# A nanobody against the helix and strand edge of an eL8/eL30-family protein

A lone tyrosine marks the site, sitting on a strand beside a helix whose exposed face mixes small hydrocarbon groups with charged side chains. The target is a ribosomal protein eL8/eL30/eS12/Gadd45 domain-containing protein, and the binder is a nanobody of 125 residues. Every structure and binding outcome here is computed, and none is measured.

Target sequence: MSDLNKLIKAKVKEGKVIMGYGEVLKLLKTQKLKKVVYANNLPADKIKMIEHNSKISKTDIEEYQGNGMDLGLVCGKPFSVGVIAIKGSEK

Starting nanobody: QVQLVESGGGSVQAGGSLRLSCAASGYITDFLAVGWFRQAPGKEREGVAALRVTLEKPYYADSVKGRFTVSLDNAKNTVYLQMNSLKPEDTALYYCAAGNKPSPGELSAEGYEYWGQGTQVTVSA

Numbering runs sequentially along each chain, without an antibody numbering scheme. Each round makes one or more changes to the nanobody and is compared with the incumbent, the best design so far.

At the start, the nanobody's CDR1 rests Leu32 on target Ala44, Ile47 and Lys48, while the backbone of its Asp30 hydrogen-bonds to that lysine. In CDR2, Arg52 forms a hydrogen bond with target Tyr38 and a salt bridge with target Glu51, and Glu56 pairs with target Lys55. CDR3 reaches the beginning of the helix and the loop before it.

## The face of the helix

In round 1, the variant with D30S, L55F and P102V is predicted to bind less avidly than the incumbent. The old side chains include Leu55, against target Glu51 and Ile61, and Pro102, against target Asn40 and Ile47. The variant cannot be placed reliably, so neither the bulkier ring, the lost proline nor the lost charge can be singled out.

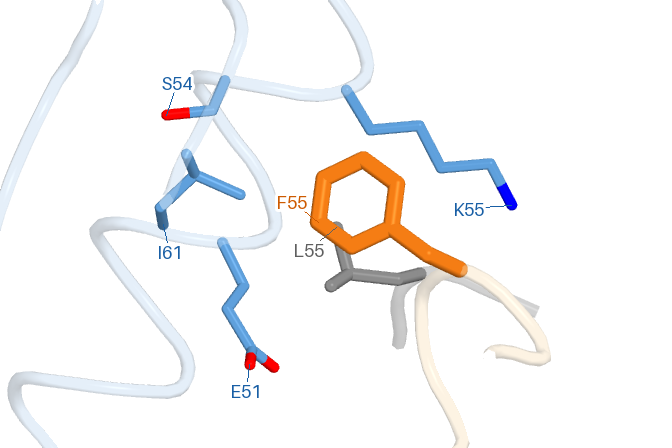
L55F near target Glu51, Ser54, Lys55 and Ile61, with the old side chain gray, the new one orange and target residues blue. Here and below, any dashes link polar atoms that lie close in one sampled model; the text follows the consensus of the predictions, so the two can differ.

With F31D and T54I in place in round 2, predicted binding falls. The nanobody's Phe31 only grazes target Lys48, whereas its Thr54 lies against target Glu51 and His52. An aspartate might be expected to suit a nearby lysine, but no dependable pose emerges to show what either new residue does.

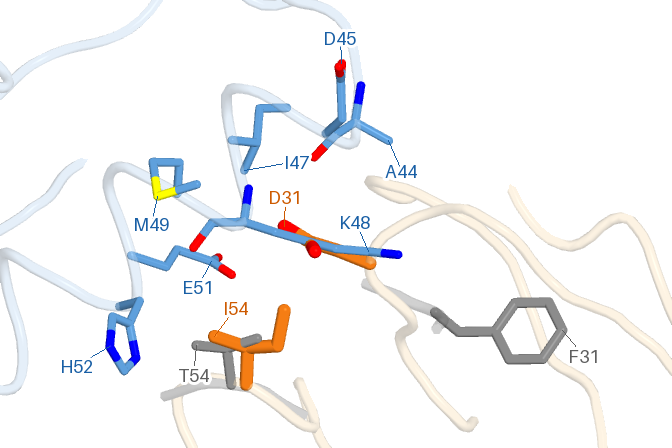
T54I and F31D, laid onto the earlier design's pose, with target residues including Lys48, Glu51 and His52.

For round 3's variant, F31W with L32N, the modelled strength of binding shrinks. Its position on the target is uncertain. Asparagine puts a polar amide where leucine covers target Ala44, Ile47 and the hydrocarbon stem of Lys48, a plausible cost, although the larger ring at nanobody position 31 may contribute.

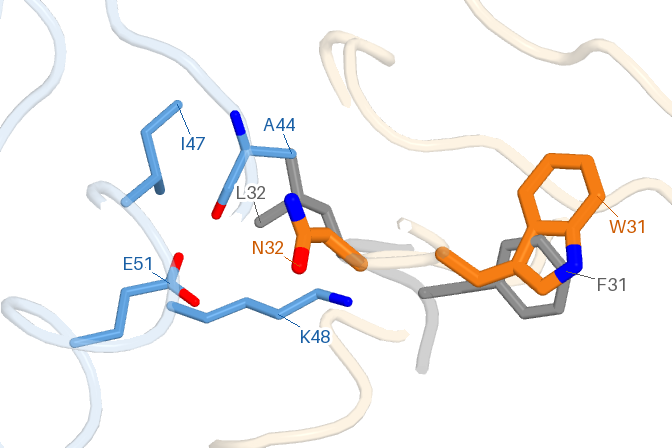
L32N and F31W, laid onto the earlier design's pose, near target Ala44, Ile47, Lys48 and Glu51.

Round 4 makes L32Y alone, and predicted binding is diminished. Again the complex is poorly defined, but here one change is responsible. The helical patch that accommodates leucine probably has too little room for a rigid ring tipped with a hydroxyl.

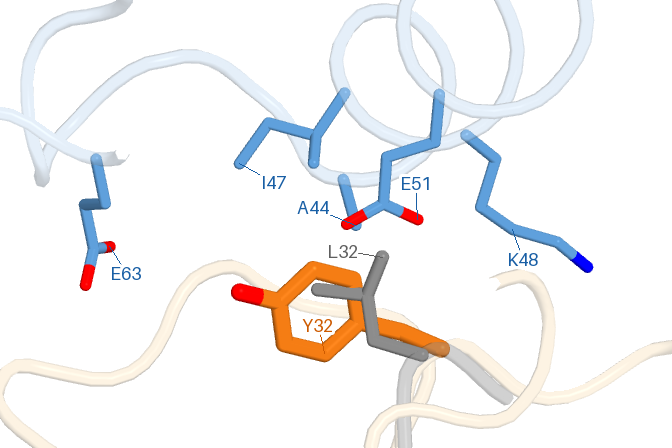
L32Y beside target Ala44, Ile47, Lys48, Glu51 and Glu63.

For the N100H variant of round 5, computed affinity falls relative to the incumbent. The nanobody's Asn100 sits against target Ala44, and the histidine version finds no convincing placement. An imidazole may be too large for this close approach to the helix.

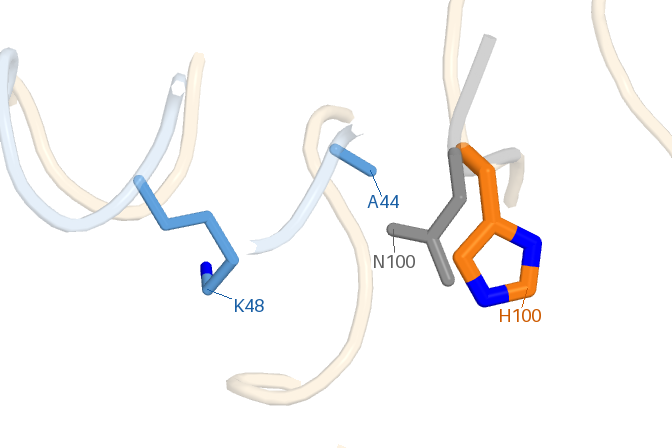
N100H near target Ala44 and Lys48.

In round 6, the variant with T54W and S103G is predicted to bind more avidly than the incumbent. The nanobody's Trp54 lies against target Lys48 and His52, where threonine met Glu51 and His52, and a broad indole is well suited to both a lysine stem and a histidine ring. Gly103, like the serine it replaces, only brushes target Glu63. The contacts point toward the tryptophan, but the pair is not separated, and both are carried forward.

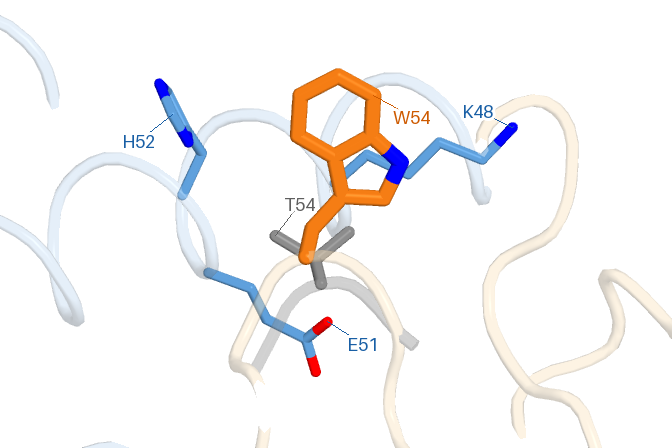
T54W with target Lys48, Glu51 and His52.

## The loop leading into the helix

With P102R in place in round 7, predicted binding rises sharply. The nanobody's proline rests on target Ile47, whereas arginine hydrogen-bonds to the backbone of target Leu42. A long donor reaching an exposed loop carbonyl is a likely source of the gain, which comes even though nanobody Arg52 loses its hydrogen bond to target Tyr38. Arg102 joins the incumbent.

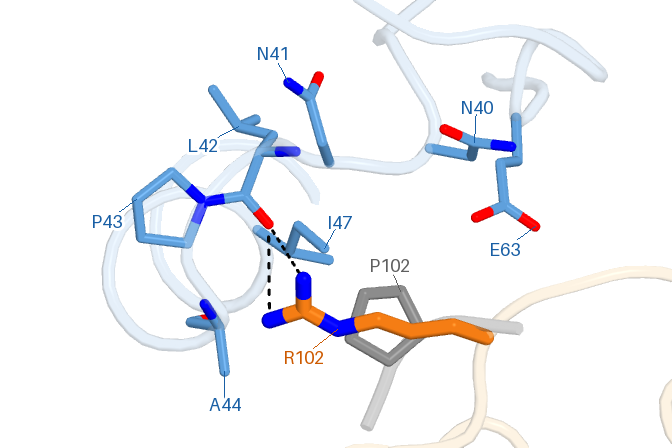
P102R beside the target stretch from Asn40 to Ala44, with Ile47 and Glu63.

For round 8's variant, R102P with P104G, the modelled strength of binding shrinks greatly. The restored proline returns to target Ile47 and nanobody Arg52 regains target Tyr38, but the bond to target Leu42 is gone. Gly104 also gives up proline's faint touch on target Gln65. Undoing round 7 probably explains much of the drop, and a looser CDR3 may add to it.

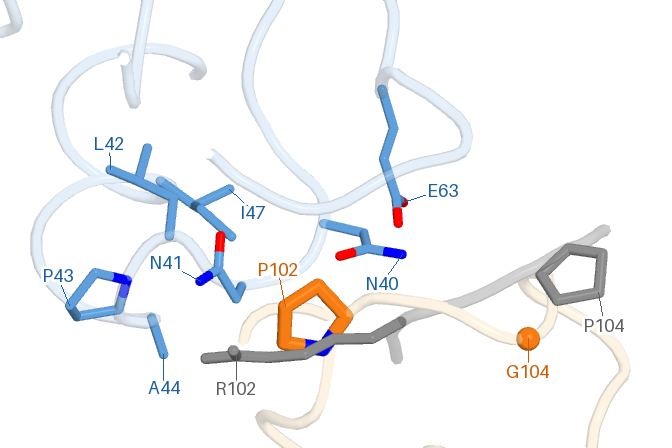
R102P and P104G, with target Asn40 to Ala44, Ile47 and Glu63.

## Charged residues and their neighbors

Round 9 makes R52P, and predicted binding is greatly diminished. The change removes the nanobody's salt bridge with target Glu51, and the variant has no trustworthy pose. Proline also restricts the backbone, so distortion of CDR2 could matter alongside the lost charge.

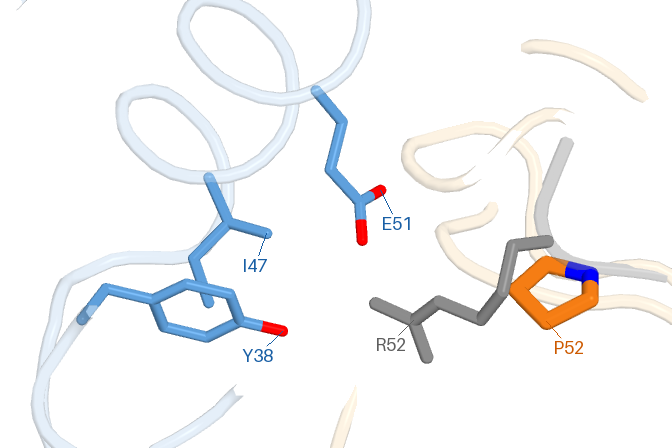
R52P, laid onto the earlier design's pose, near target Tyr38, Ile47 and Glu51.

For the variant with A33D and R102P in round 10, computed affinity falls steeply. The bond from nanobody Arg102 to target Leu42 is sacrificed, and the complex becomes uncertain. Nanobody Ala33 has no lasting contact with the target, so any further harm from aspartate may be indirect, perhaps a charge disturbing the loop beside Leu32.

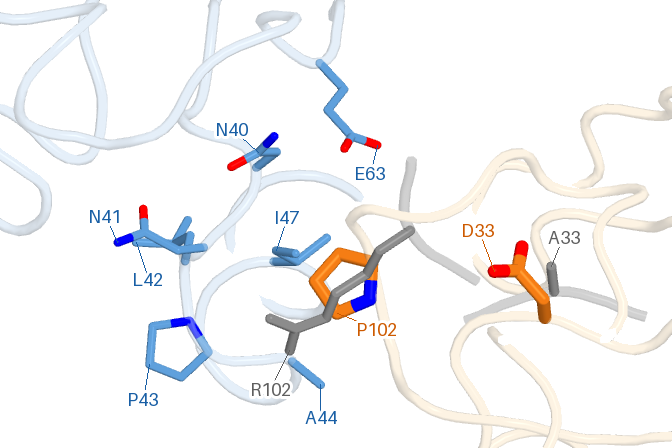
R102P and A33D, with target Asn40 to Ala44, Ile47 and Glu63.

In round 11, the W54R variant is expected to bind far less avidly than the incumbent. No reliable arrangement replaces the one in which the indole covers target Lys48 and His52. Although target Glu51 is close, a positive charge here would also face the lysine, which suggests that this spot prefers an uncharged surface.

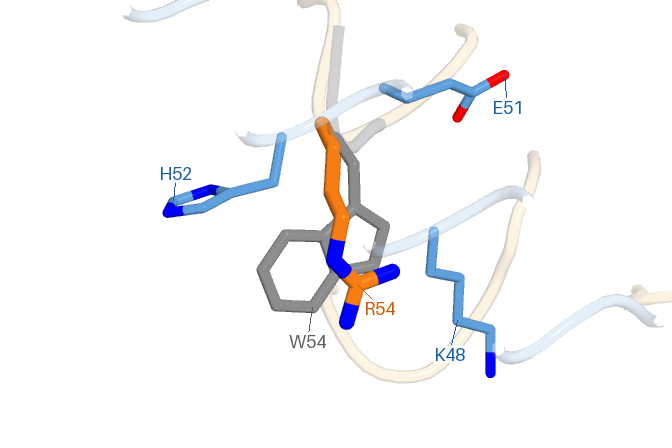
W54R near target Lys48, Glu51 and His52.

With L32I, W54I and P104G in place in round 12, predicted binding falls. The nanobody's Ile32 keeps leucine's partners, and its Ile54 touches target Glu51 as well as Lys48 and His52. The backbone of Gly104 hydrogen-bonds to target Gln65, and nanobody Arg52 recovers target Tyr38. These apparently favorable contacts do not explain the decline.

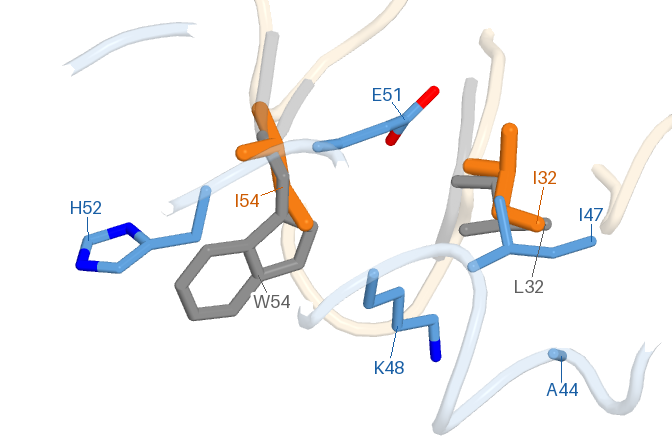
L32I and W54I along target Ala44, Ile47, Lys48, Glu51 and His52.

For the T29S variant of round 13, the modelled strength of binding persists at about the same level. Threonine and serine alike only skim target Lys48, so the missing methyl group seems to matter little. The incumbent keeps Thr29.

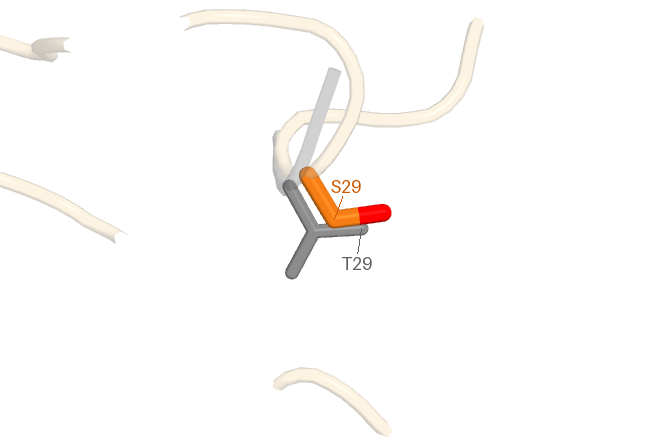
T29S, with no target residue close enough to be drawn.

## From the strand edge across the helix

Round 14 combines A33D, R102P and G111R, and predicted binding is greatly diminished. The nanobody's Ala33 and Gly111 have no steady partners beforehand, and its Arg102 holds the target's Leu42 backbone. As in round 10, the variant cannot be positioned with confidence, so adding Arg111 does not rescue that pair of changes.

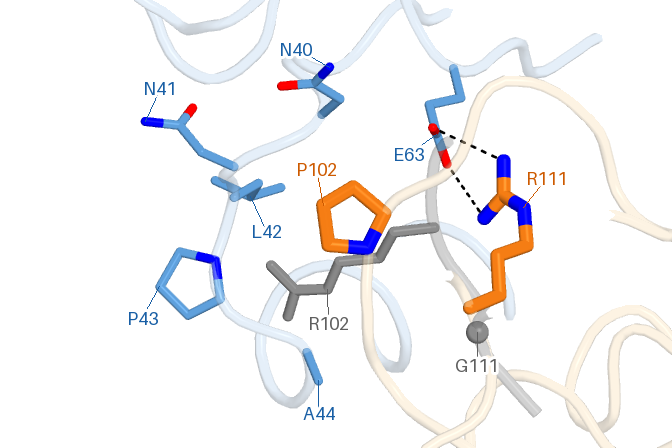
R102P and G111R, with target Asn40 to Ala44 and Glu63.

For the variant with L32I, R102P and G111R in round 15, computed affinity rises relative to the incumbent. The nanobody's Arg111 forms a salt bridge with target Glu63, out of contact for the old glycine, while Pro102 trades the Leu42 bond for contact with target Asn40. Ile32 covers the same patch as leucine. The backbone of nanobody Gly103 now bonds to target Gln65, and Arg52 again reaches target Tyr38.

All three changes are carried forward. The new ion pair plausibly helps offset the loss of Arg102, though it is not tested alone. This variant differs from round 14 only in having Ile32 and Ala33, which casts suspicion on Asp33.

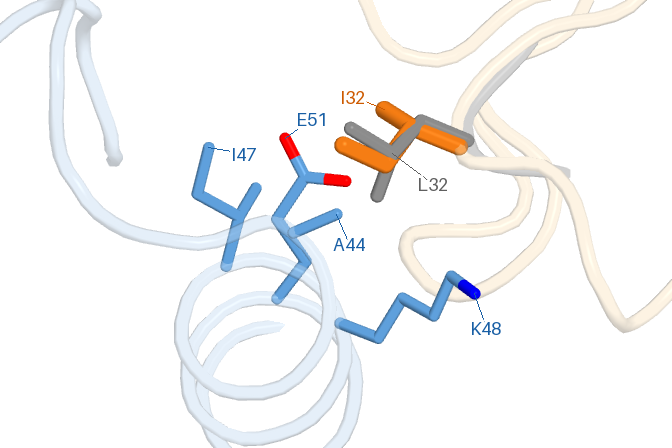
L32I against target Ala44, Ile47, Lys48 and Glu51.

In round 16, the variant with T29S and W54I is predicted to bind about as well as the incumbent. The nanobody's Ile54 keeps target Lys48 and His52, adds Glu51 and makes a backbone hydrogen bond to target Lys55. Meanwhile nanobody Leu55 slips off that lysine, and Ser29 drifts from target Lys48. An aromatic ring thus appears dispensable at position 54 in this setting, but the incumbent stands.

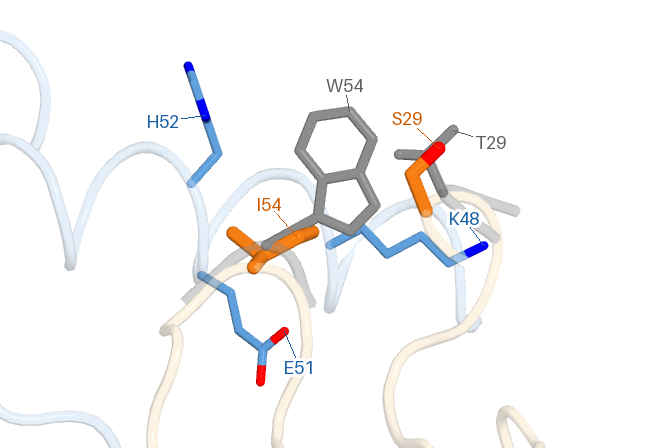
W54I and T29S, with target Lys48, Glu51 and His52.

With W54I, P104G and A109G in place in round 17, predicted binding falls sharply. Ile54 makes the same contacts as in round 16, and neither new glycine holds the target. Nanobody Leu55 and Glu56 no longer lie against target Lys55, and Gly103 loses its bond to target Gln65. Since round 16 tolerates Ile54, the likelier cause is a CDR3 made too flexible by one or both glycines.

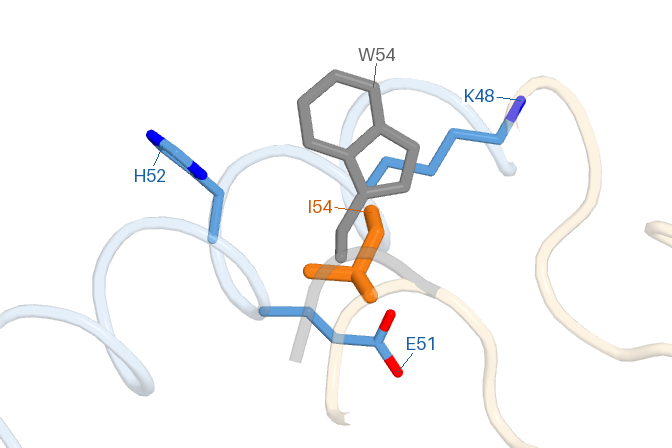
W54I beside target Lys48, Glu51 and His52.

For round 18's variant, with T29S, I32L and W54V, the modelled strength of binding persists at roughly the incumbent's level. The nanobody's Leu32 covers the same residues as isoleucine, and its Val54 meets target Glu51 as well as tryptophan's partners. Ser29 gains a backbone hydrogen bond to target Lys48 with no evident net benefit. The changes are not retained.

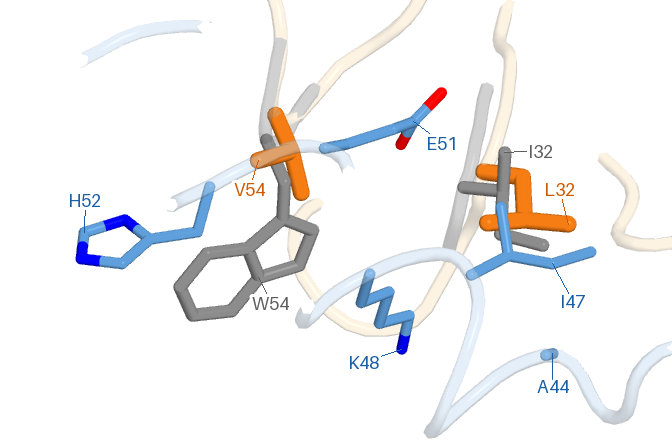
I32L and W54V along target Ala44, Ile47, Lys48, Glu51 and His52.

## The whole interface

The best design is that of round 15, which differs from the start by L32I, T54W, S103G and G111R. It is predicted to bind far better than the starting nanobody, with a confidently modelled interface.

Final nanobody: QVQLVESGGGSVQAGGSLRLSCAASGYITDFIAVGWFRQAPGKEREGVAALRVWLEKPYYADSVKGRFTVSLDNAKNTVYLQMNSLKPEDTALYYCAAGNKPGPGELSAERYEYWGQGTQVTVSA

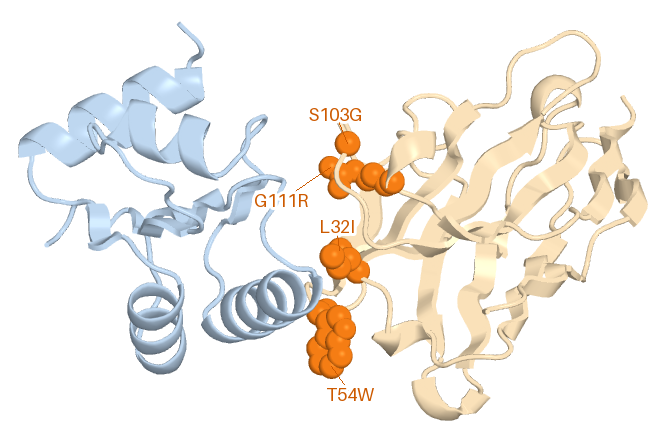
The whole final complex, with the target pale blue, the nanobody pale orange and the side chains that differ from the start as orange spheres.

Along the helix, the predictions favor leucine or isoleucine at nanobody position 32, over target Ala44, Ile47 and Lys48. They favor a hydrophobic residue at position 54, over target Lys48 and His52, with tryptophan retained and isoleucine or valine comparable in the final setting. Nanobody Arg52 supplies the countercharge for target Glu51, and Asn100 stays compact against target Ala44. Leu55 and Glu56 attend target Lys55 in the final model, though neither is tested alone.

In CDR3, the predictions favor an arginine that reaches a partner, either from position 102 to the target's Leu42 backbone or from position 111 to target Glu63. The best design uses the latter, with Pro102 on target Asn40 and the Gly103 backbone bonded to target Glu63 and Gln65.

The models disfavor nanobody Tyr32, Pro52, Arg54 and His100, each tested singly. Asn32, Asp33 and the glycines at 104 and 109 also deserve caution, although they appear only in combinations.